# Reading a minibinder's interface with TerB

The starting design is a 63-residue minibinder with two helices. The first lies along its target, the tellurite resistance protein TerB from Bacteroidota, while the second touches one edge of the site.

Target sequence: MTSFFEHQRSSFKRNYLRNLIVLASADGSLEAEEKALITRIGLRRGLKAWQIDELLQDTTKHDLFLPESVANRMNMLFDLMELVYANRQVNENEIIYIKGILVAFQLPLSVMDDLTKLFENGTPTSIQWRDFVDEICTSTVQSK

Starting design: SPPDEELSPAQREERARRDAEFRLRVARFVINAVPGQAPKLSPEELRELEENAREVLRMIFPQ

Co-folded model of the target and the binder:
């Protein structure tokens, strides 16, 4: 019995990657380096190569996706920030996108400054990211 | 990527249209993600979202 749970996971994974593709397309068509990074992220997040290829070729203007769990939201935020800093120059549309994501995730816009400091000198380690997520989730989720 | 002054008028218009469409998608996402949640957003966050959406709409539907 794999139909319901695998369908939900497949729909989630596709919608997840669509959010990344929208960000990467902020300046227009995707460059080869951006496609390669999106492919690497997609594989890391459990998509199959054919699913990633299908999504990269899709020109439909899908609505952006909001993950329900905090863990999935923070995973997406990491992947989005990695994608932003894969380009040497961060543009205004990427900033607007990340700020929109923060608002949709019910995070303060001041978190943007924290993310910038964390990523500007290179992708944070898994430990650095986990510590960041723990700090953010404690300060925001615990609001009474 | 070339600076704006190196783009033709047609290229600048296409870039502006693409930027406006992108920003509208972000604004729509935020509005839909937080339905009836305006009281939970700070005044600054609401103002920034509204300004982005208004800017996008002005570029698409000039008065």
């Amino acid at each position: 019995m794999t139909s319901f749970f695998e369908h939900q996971r497949s729909s989630f994974k596709r919608n997840y990657l669509r959010n990344l593709i929208v960000l990467a397309s902020a300046d227009g068509s995707l460059e080869a380096e951006e496609k390669a990074l999106i492919t690497r992220i997609g594989l890391r997040r459990g998509l199959k190569a054919w699913q990633i290829d299908e999504l990269l070729q899709d020109t439909t203007k899908h609505d952006l996706f909001l993950p329900e769990s905090v863990a999935n939201r923070m995973n997406m935020l990491f992947d989005l920030m990695e994608l932003v800093y894969a380009n040497r120059q961060v543009n205004e549309n990427e900033i607007i996108y990340i700020k929109g994501i923060l608002v949709a995730f019910q995070l303060p816009l001041s978190v943007m400054d924290d993310l910038t400091k964390l990523f500007e000198n290179g992708t944070p380690t898994s430990i650095q990211w986990r510590d960041f997520v723990d700090e953010i989730c404690t300060s925001t989720v615990q609001s009474k | 990527s070339p600076p704006d002054e190196e783009l033709s008028p047609a290229q600048r218009e296409e870039r502006a249209r693409r930027d406006a469409e992108f920003r509208l998608r972000v604004a729509r996402f935020v509005i839909n993600a937080v339905p009836g949640q305006a009281p939970k957003l700070s005044p600054e966050e609401l103002r920034e979202l509204e300004e982005n959406a208004r800017e996008v709409l002005r570029m698409i539907f000039p008065q």

On the binder's first helix, Phe22, Val26, Phe29 and Val30 cover a largely nonpolar patch that includes the target's Val22, Leu64, Tyr97 and Gly100. Binder Asp19 and Arg23 hydrogen-bond to target Asn93. From the second helix, Glu45 reaches target Leu109 and Glu48 pairs with target Lys99.

All structures and binding effects here come from computation, not measurement. Each candidate is made from the best design so far and compared with it.

## The first helix's polar contacts

Does R25Y leave binding intact? No, it impairs predicted binding. Binder Arg25 rests against target Val22 and hydrogen-bonds to the backbone of target His62, despite the nearby positive charge of target Lys61. The tyrosine variant cannot be placed reliably, so its contacts offer no explanation.

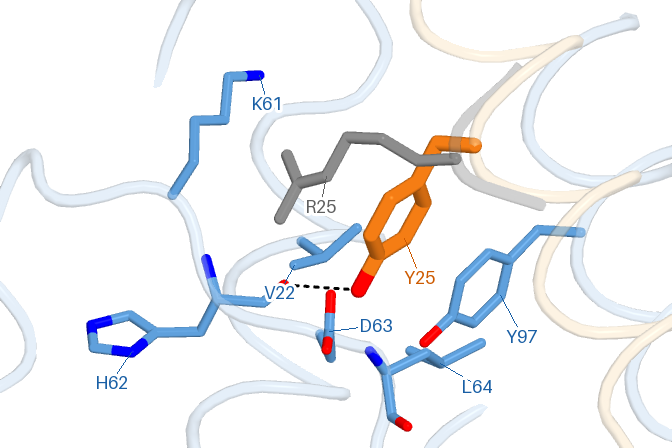
R25Y, with the old side chain gray, the new one orange, and target residues including Val22, Lys61 and His62 blue. Dashes in these pictures mark polar contacts in a single prediction; the description keeps to bonds found in a majority of the models.

Is there any binding penalty from D19V? Yes, a large one is predicted. Valine cannot make the side-chain hydrogen bond that binder Asp19 forms with target Asn93. That bond may matter in this design, but the variant's position is too uncertain to tell.

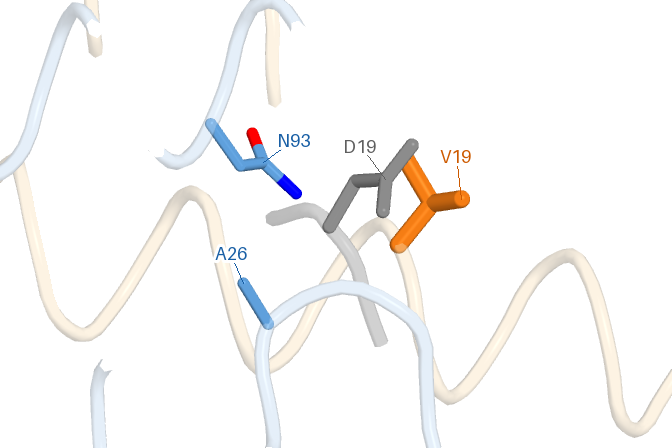
D19V laid onto the earlier pose, beside target Ala26 and Asn93.

True or false: a candidate with D19A and R28Y binds about as well as the best design so far? False; it is predicted to bind far worse. Alanine also removes the bond to target Asn93, while binder Arg28 only grazes target Asp63 before the edit. No dependable arrangement emerges, and neither edit can be blamed alone.

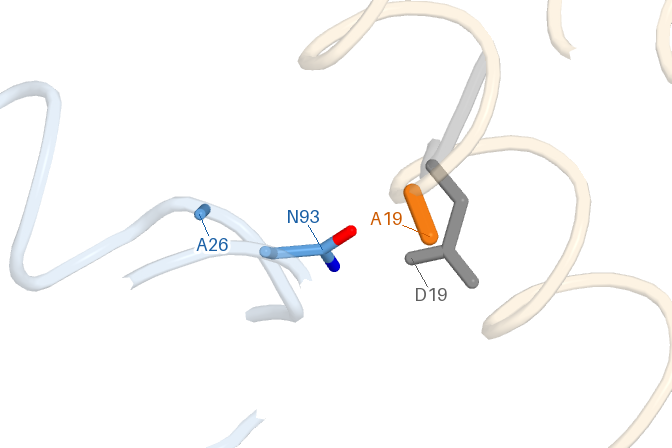
D19A beside target Ala26 and Asn93.

## Along the target's Ile96 helix and the adjoining loop

Does a candidate with E45Q and N52F gain or lose affinity? It gains predicted affinity, and both edits are carried forward. Binder Asn52 has no steady partner, whereas Phe52 lies against target Ile96, Lys99, Gly100 and Val103. Binder Gln45 gives up the glutamate's backbone hydrogen bond to target Leu109 and just brushes target Gln106, while binder Glu48 takes over at Leu109. Either the added burial or this rearrangement could be responsible.

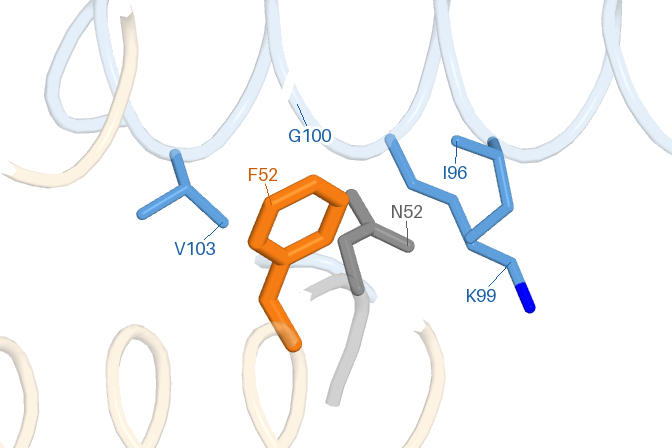
N52F, with the old binder laid onto the new pose, among target Ile96, Lys99, Gly100 and Val103.

Does Q37N leave binding intact? No, modelled binding weakens. Binder Gln37 touches target Gln106 and hydrogen-bonds to the target's Arg73 and Ala104 backbone. Asparagine holds none of these contacts, probably because the same amide on a chain one carbon shorter cannot reach.

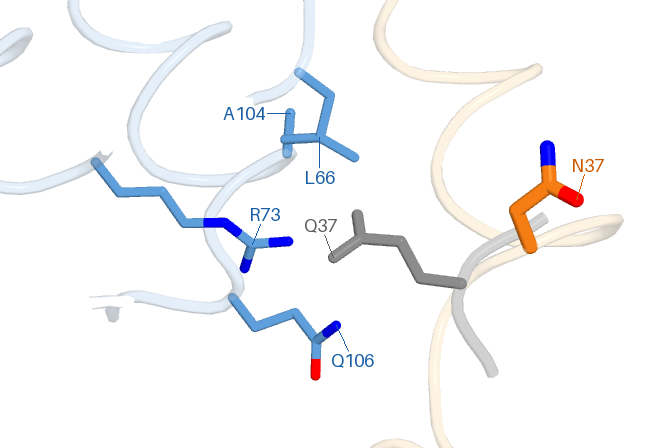
Q37N near target Leu66, Arg73, Ala104 and Gln106.

Does E55Y carry a binding penalty? None is predicted, and no bonus either, so the edit is not kept. Binder Glu55 sits against target Ile96 and Lys99, forming a salt bridge with the lysine. Tyrosine touches both without the bridge, suggesting that the charge pair is dispensable here or offset by the ring's packing.

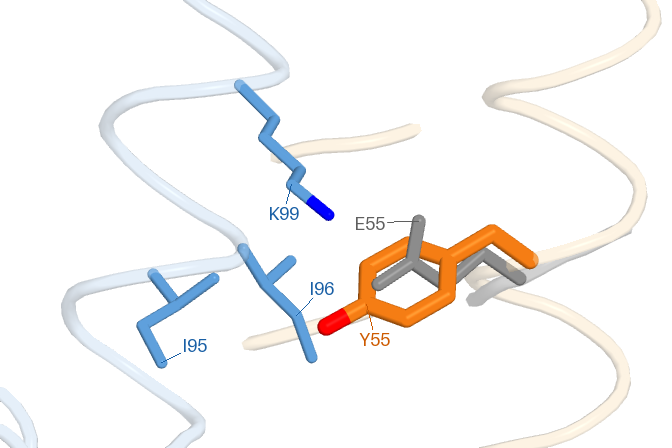
E55Y beside target Ile95, Ile96 and Lys99.

True or false: the V26I candidate and the best design so far bind about equally? False; the candidate is expected to bind worse. Binder Val26 touches target Tyr97, and isoleucine adds target Ile96. However, binder Glu55 loses its packing against target Ile96 and Lys99, and binder Glu51 leaves target Leu109. The extra carbon may nudge the second helix away.

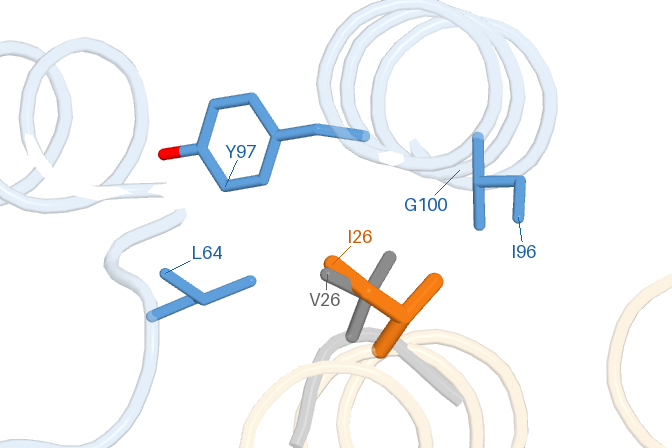
V26I among target Leu64, Ile96, Tyr97 and Gly100.

## Around the target's Lys61 and Glu92

Do E21D and R23D together raise or lower affinity? They lower predicted affinity sharply. Binder Glu21 forms a salt bridge with target Lys61, while binder Arg23 pairs with target Glu92 and hydrogen-bonds to target Asn93. Shortening the first side chain and reversing the second's charge could spoil both sites, but the candidate has no trustworthy placement and the effects cannot be separated.

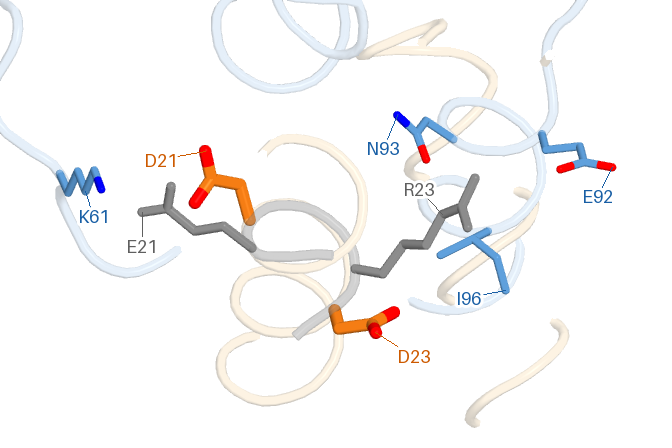
E21D and R23D laid onto the earlier pose, near target Lys61, Glu92, Asn93 and Ile96.

Does R25Y leave binding intact in the design carrying E45Q and N52F? Yes, and it improves predicted binding, so it is kept. Binder Tyr25 retains the arginine's contact with target Val22 and its bond to the His62 backbone, and adds a bond to the backbone of target Leu64. It also removes a positive charge beside target Lys61, while binder Phe29 settles against target Tyr97 and Gly100. Since the same edit hurts the starting design, its benefit appears to depend on how the rest of the binder sits.

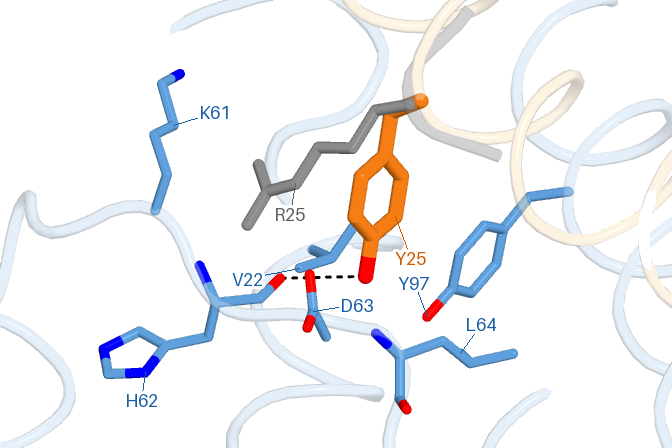
R25Y near target Val22, Lys61, His62 and Leu64.

Is there any binding penalty from E21R? Yes, a penalty is predicted. Binder Glu21's salt bridge to target Lys61 disappears, and arginine finds no lasting partner. Facing a lysine, a negative side chain is probably the better match.

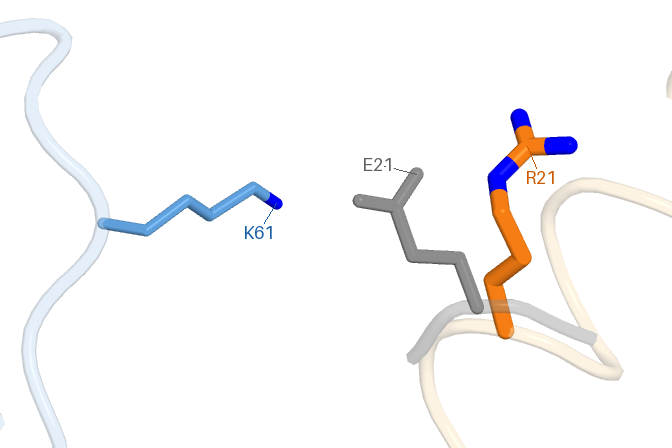
E21R beside target Lys61.

## The surface near the target's Gln106 and Leu109

True or false: F52E leaves binding about the same? False; computed binding is worse. Binder Phe52 covers target Ile96, Lys99, Gly100 and Leu109, whereas glutamate makes no steady contact and the binder shifts. A carboxylate is costly to take out of water, which may keep it off this mostly nonpolar surface despite the lysine.

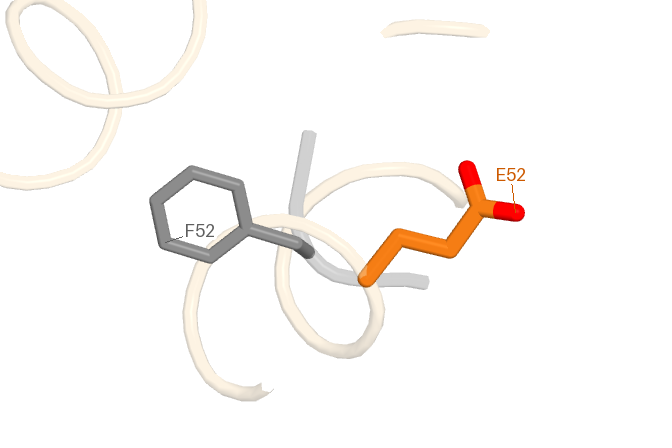
F52E, with the old binder laid onto the new pose and no target residue close enough to draw.

Does the Q37R candidate gain or lose affinity? It loses predicted affinity. Binder Gln37 here touches target Gln106 and bonds to the backbone of target Leu107. Arginine turns instead to target Leu66 and forms a salt bridge with target Glu68, while binder Phe29 loses target Tyr97 and Gly100. The new charge pair apparently does not repay what is displaced.

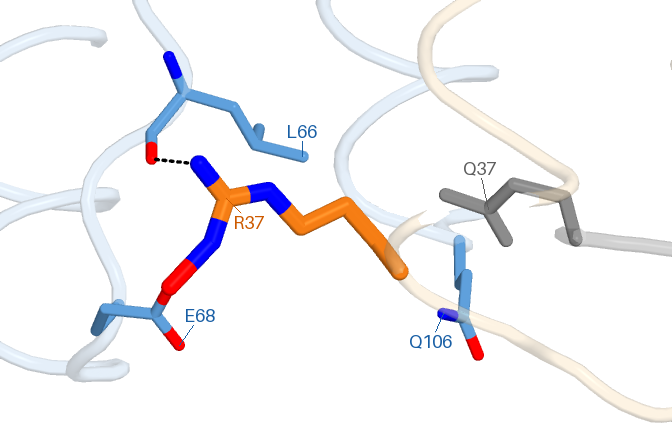
Q37R, with the old binder laid onto the new pose, near target Leu66, Glu68 and Gln106.

Do Q45N and F52E together leave binding intact? No, they severely impair predicted binding. Binder Gln45's light touch on target Pro108 and Ser110 goes, as does binder Phe52's packing. Neither replacement holds a contact, and the binder moves. The loss exceeds that from F52E alone, suggesting that Q45N adds a cost here, though such faint contacts hardly explain it.

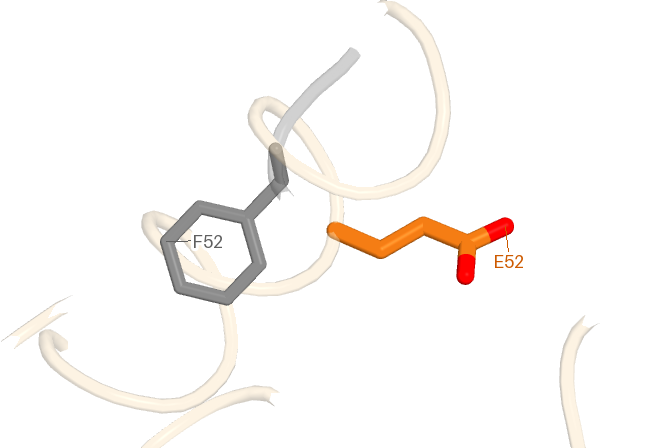
F52E in the paired candidate, with the old binder laid onto the new pose and no target residue near enough to show.

## The target's Asp27 loop

Is there a binding penalty from D19V with E45Q, N52F and R25Y in place? None; it is a predicted bonus, and the edit is carried forward. Binder residue 19 trades its hydrogen bond to target Asn93 for packing against target Asp27, and binder Arg23 loses its salt bridge to target Glu92. Removing a negative charge near Asp27 may help, but only in a suitable setting, given the large loss from the same edit in the starting design.

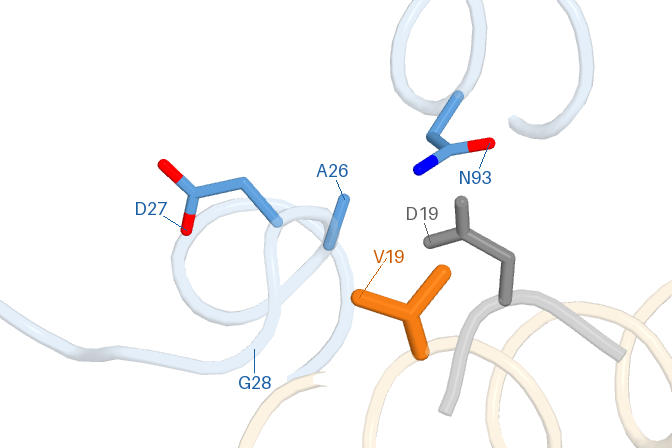
D19V among target Ala26, Asp27, Gly28 and Asn93.

## The second helix against the target's Leu109

True or false: the F52N candidate binds about as well as the best design so far? False; it is predicted to bind better, and the original asparagine is carried forward. Binder Phe52 spans target Ile96, Lys99, Gly100, Val103 and Leu109, while Asn52 touches only Leu109. The binder repositions, with its Arg23 regaining target Glu92 and Ile96 and its Arg15 meeting target Asp27. A small, neutral side chain may permit a better overall fit in this design, without the charge that glutamate brings.

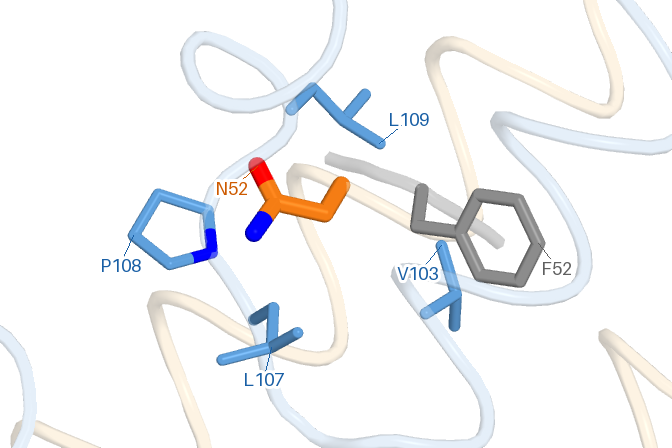
F52N, with the old binder laid onto the new pose, near target Val103, Leu107, Pro108 and Leu109.

Does E55Q bring a gain or a loss of affinity? It brings a large predicted loss. Binder Glu55 now rests against target Leu109. Glutamine loses that contact, the binder shifts, and its Gln37, Leu49 and Asn52 lose interactions too. The contacts do not explain why so modest an edit costs so much, especially as uncharged tyrosine is tolerated here in an earlier design.

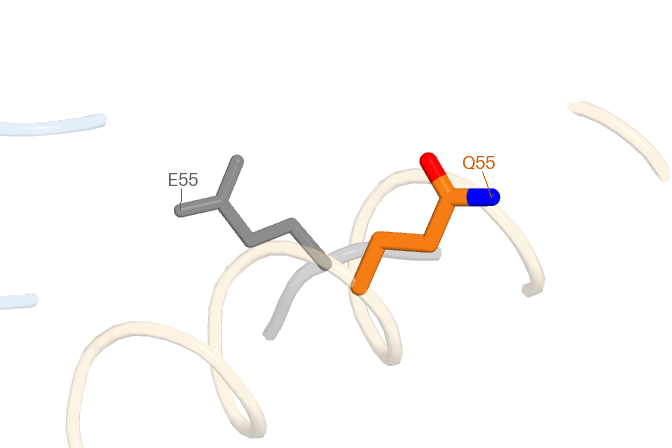
E55Q, with the old binder laid onto the new pose and no target residue within drawing range.

## The edges of the interface

Does A10G leave binding intact? Yes, predicted binding is essentially untouched, and the edit is not adopted. Neither alanine nor glycine at this early position in the binder's first helix keeps any contact with the target.

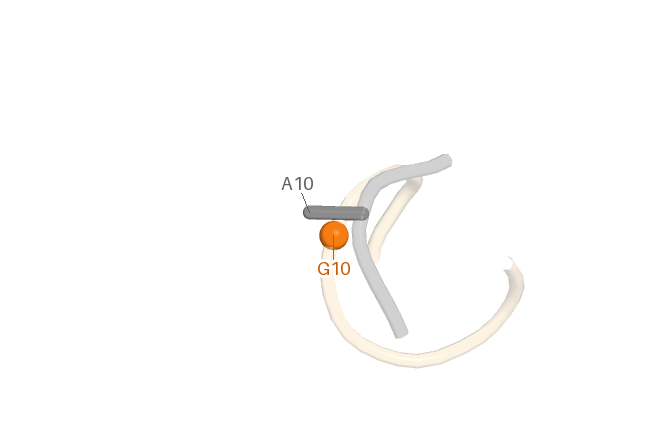
A10G, with no target residue close enough to draw.

Is there any binding penalty from R18L with E48Y? Yes, a heavy one is predicted. Binder Arg18 lies against target Asp27 and Gly28 and hydrogen-bonds to the latter's backbone, while binder Glu48 only skims target Pro108. Leucine's side chain cannot make such a bond, a plausible cause, but the edits come together and the candidate cannot be placed with confidence.

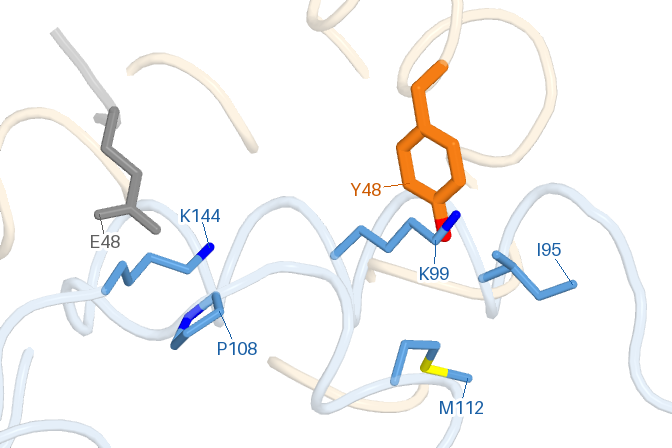
E48Y laid onto the earlier pose, near target Ile95, Lys99, Pro108 and Met112.

## The whole interface

The best design overall carries D19V, R25Y and E45Q, with position 52 back at asparagine. It is predicted to bind far better than the start, and its interface is modelled with confidence.

Final design: SPPDEELSPAQREERARRVAEFRLYVARFVINAVPGQAPKLSPEQLRELEENAREVLRMIFPQ

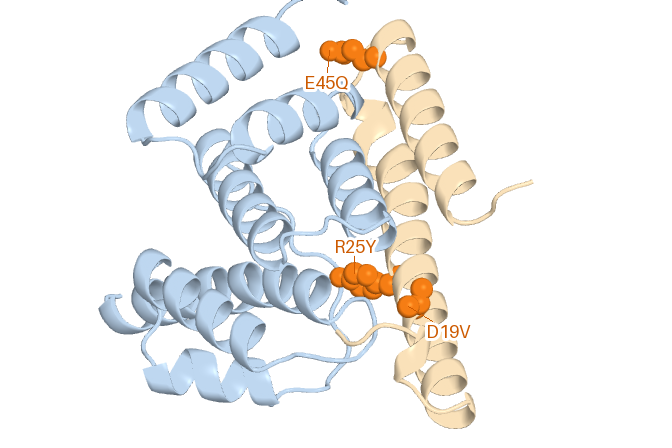
The final complex, with the target pale blue, the binder pale orange and side chains that differ from the start as orange spheres.

The predictions favor a nonpolar core with polar anchors around it. Binder Phe22, Val26, Phe29 and Val30 cover the surface around target Tyr97 and Gly100, while binder Leu49, Val56, Met59 and Ile60 line the target helix from Ile96 to Val103. Of these binder positions, only 26 is tested, and it prefers valine to isoleucine.

Around that core, the favored binder has glutamine at 37 to reach the target's Gln106 loop, and glutamate at 21 and 55. It also keeps Arg18 for the target's Gly28 backbone, Arg23 for target Glu92 and Asn93, and Gln45, although the evidence for these comes from paired edits. Tyrosine at 25, bonding to the target's His62 and Leu64 backbone, and valine at 19, against target Asp27, are favored only once other edits are in place. Position 52 suits a neutral side chain, with asparagine preferred in the final setting.

The predictions disfavor a positive charge at binder position 21, a negative one at 52, asparagine or arginine at 37, and glutamine at 55. They also warn against adding a local contact at the expense of the fit across both helices.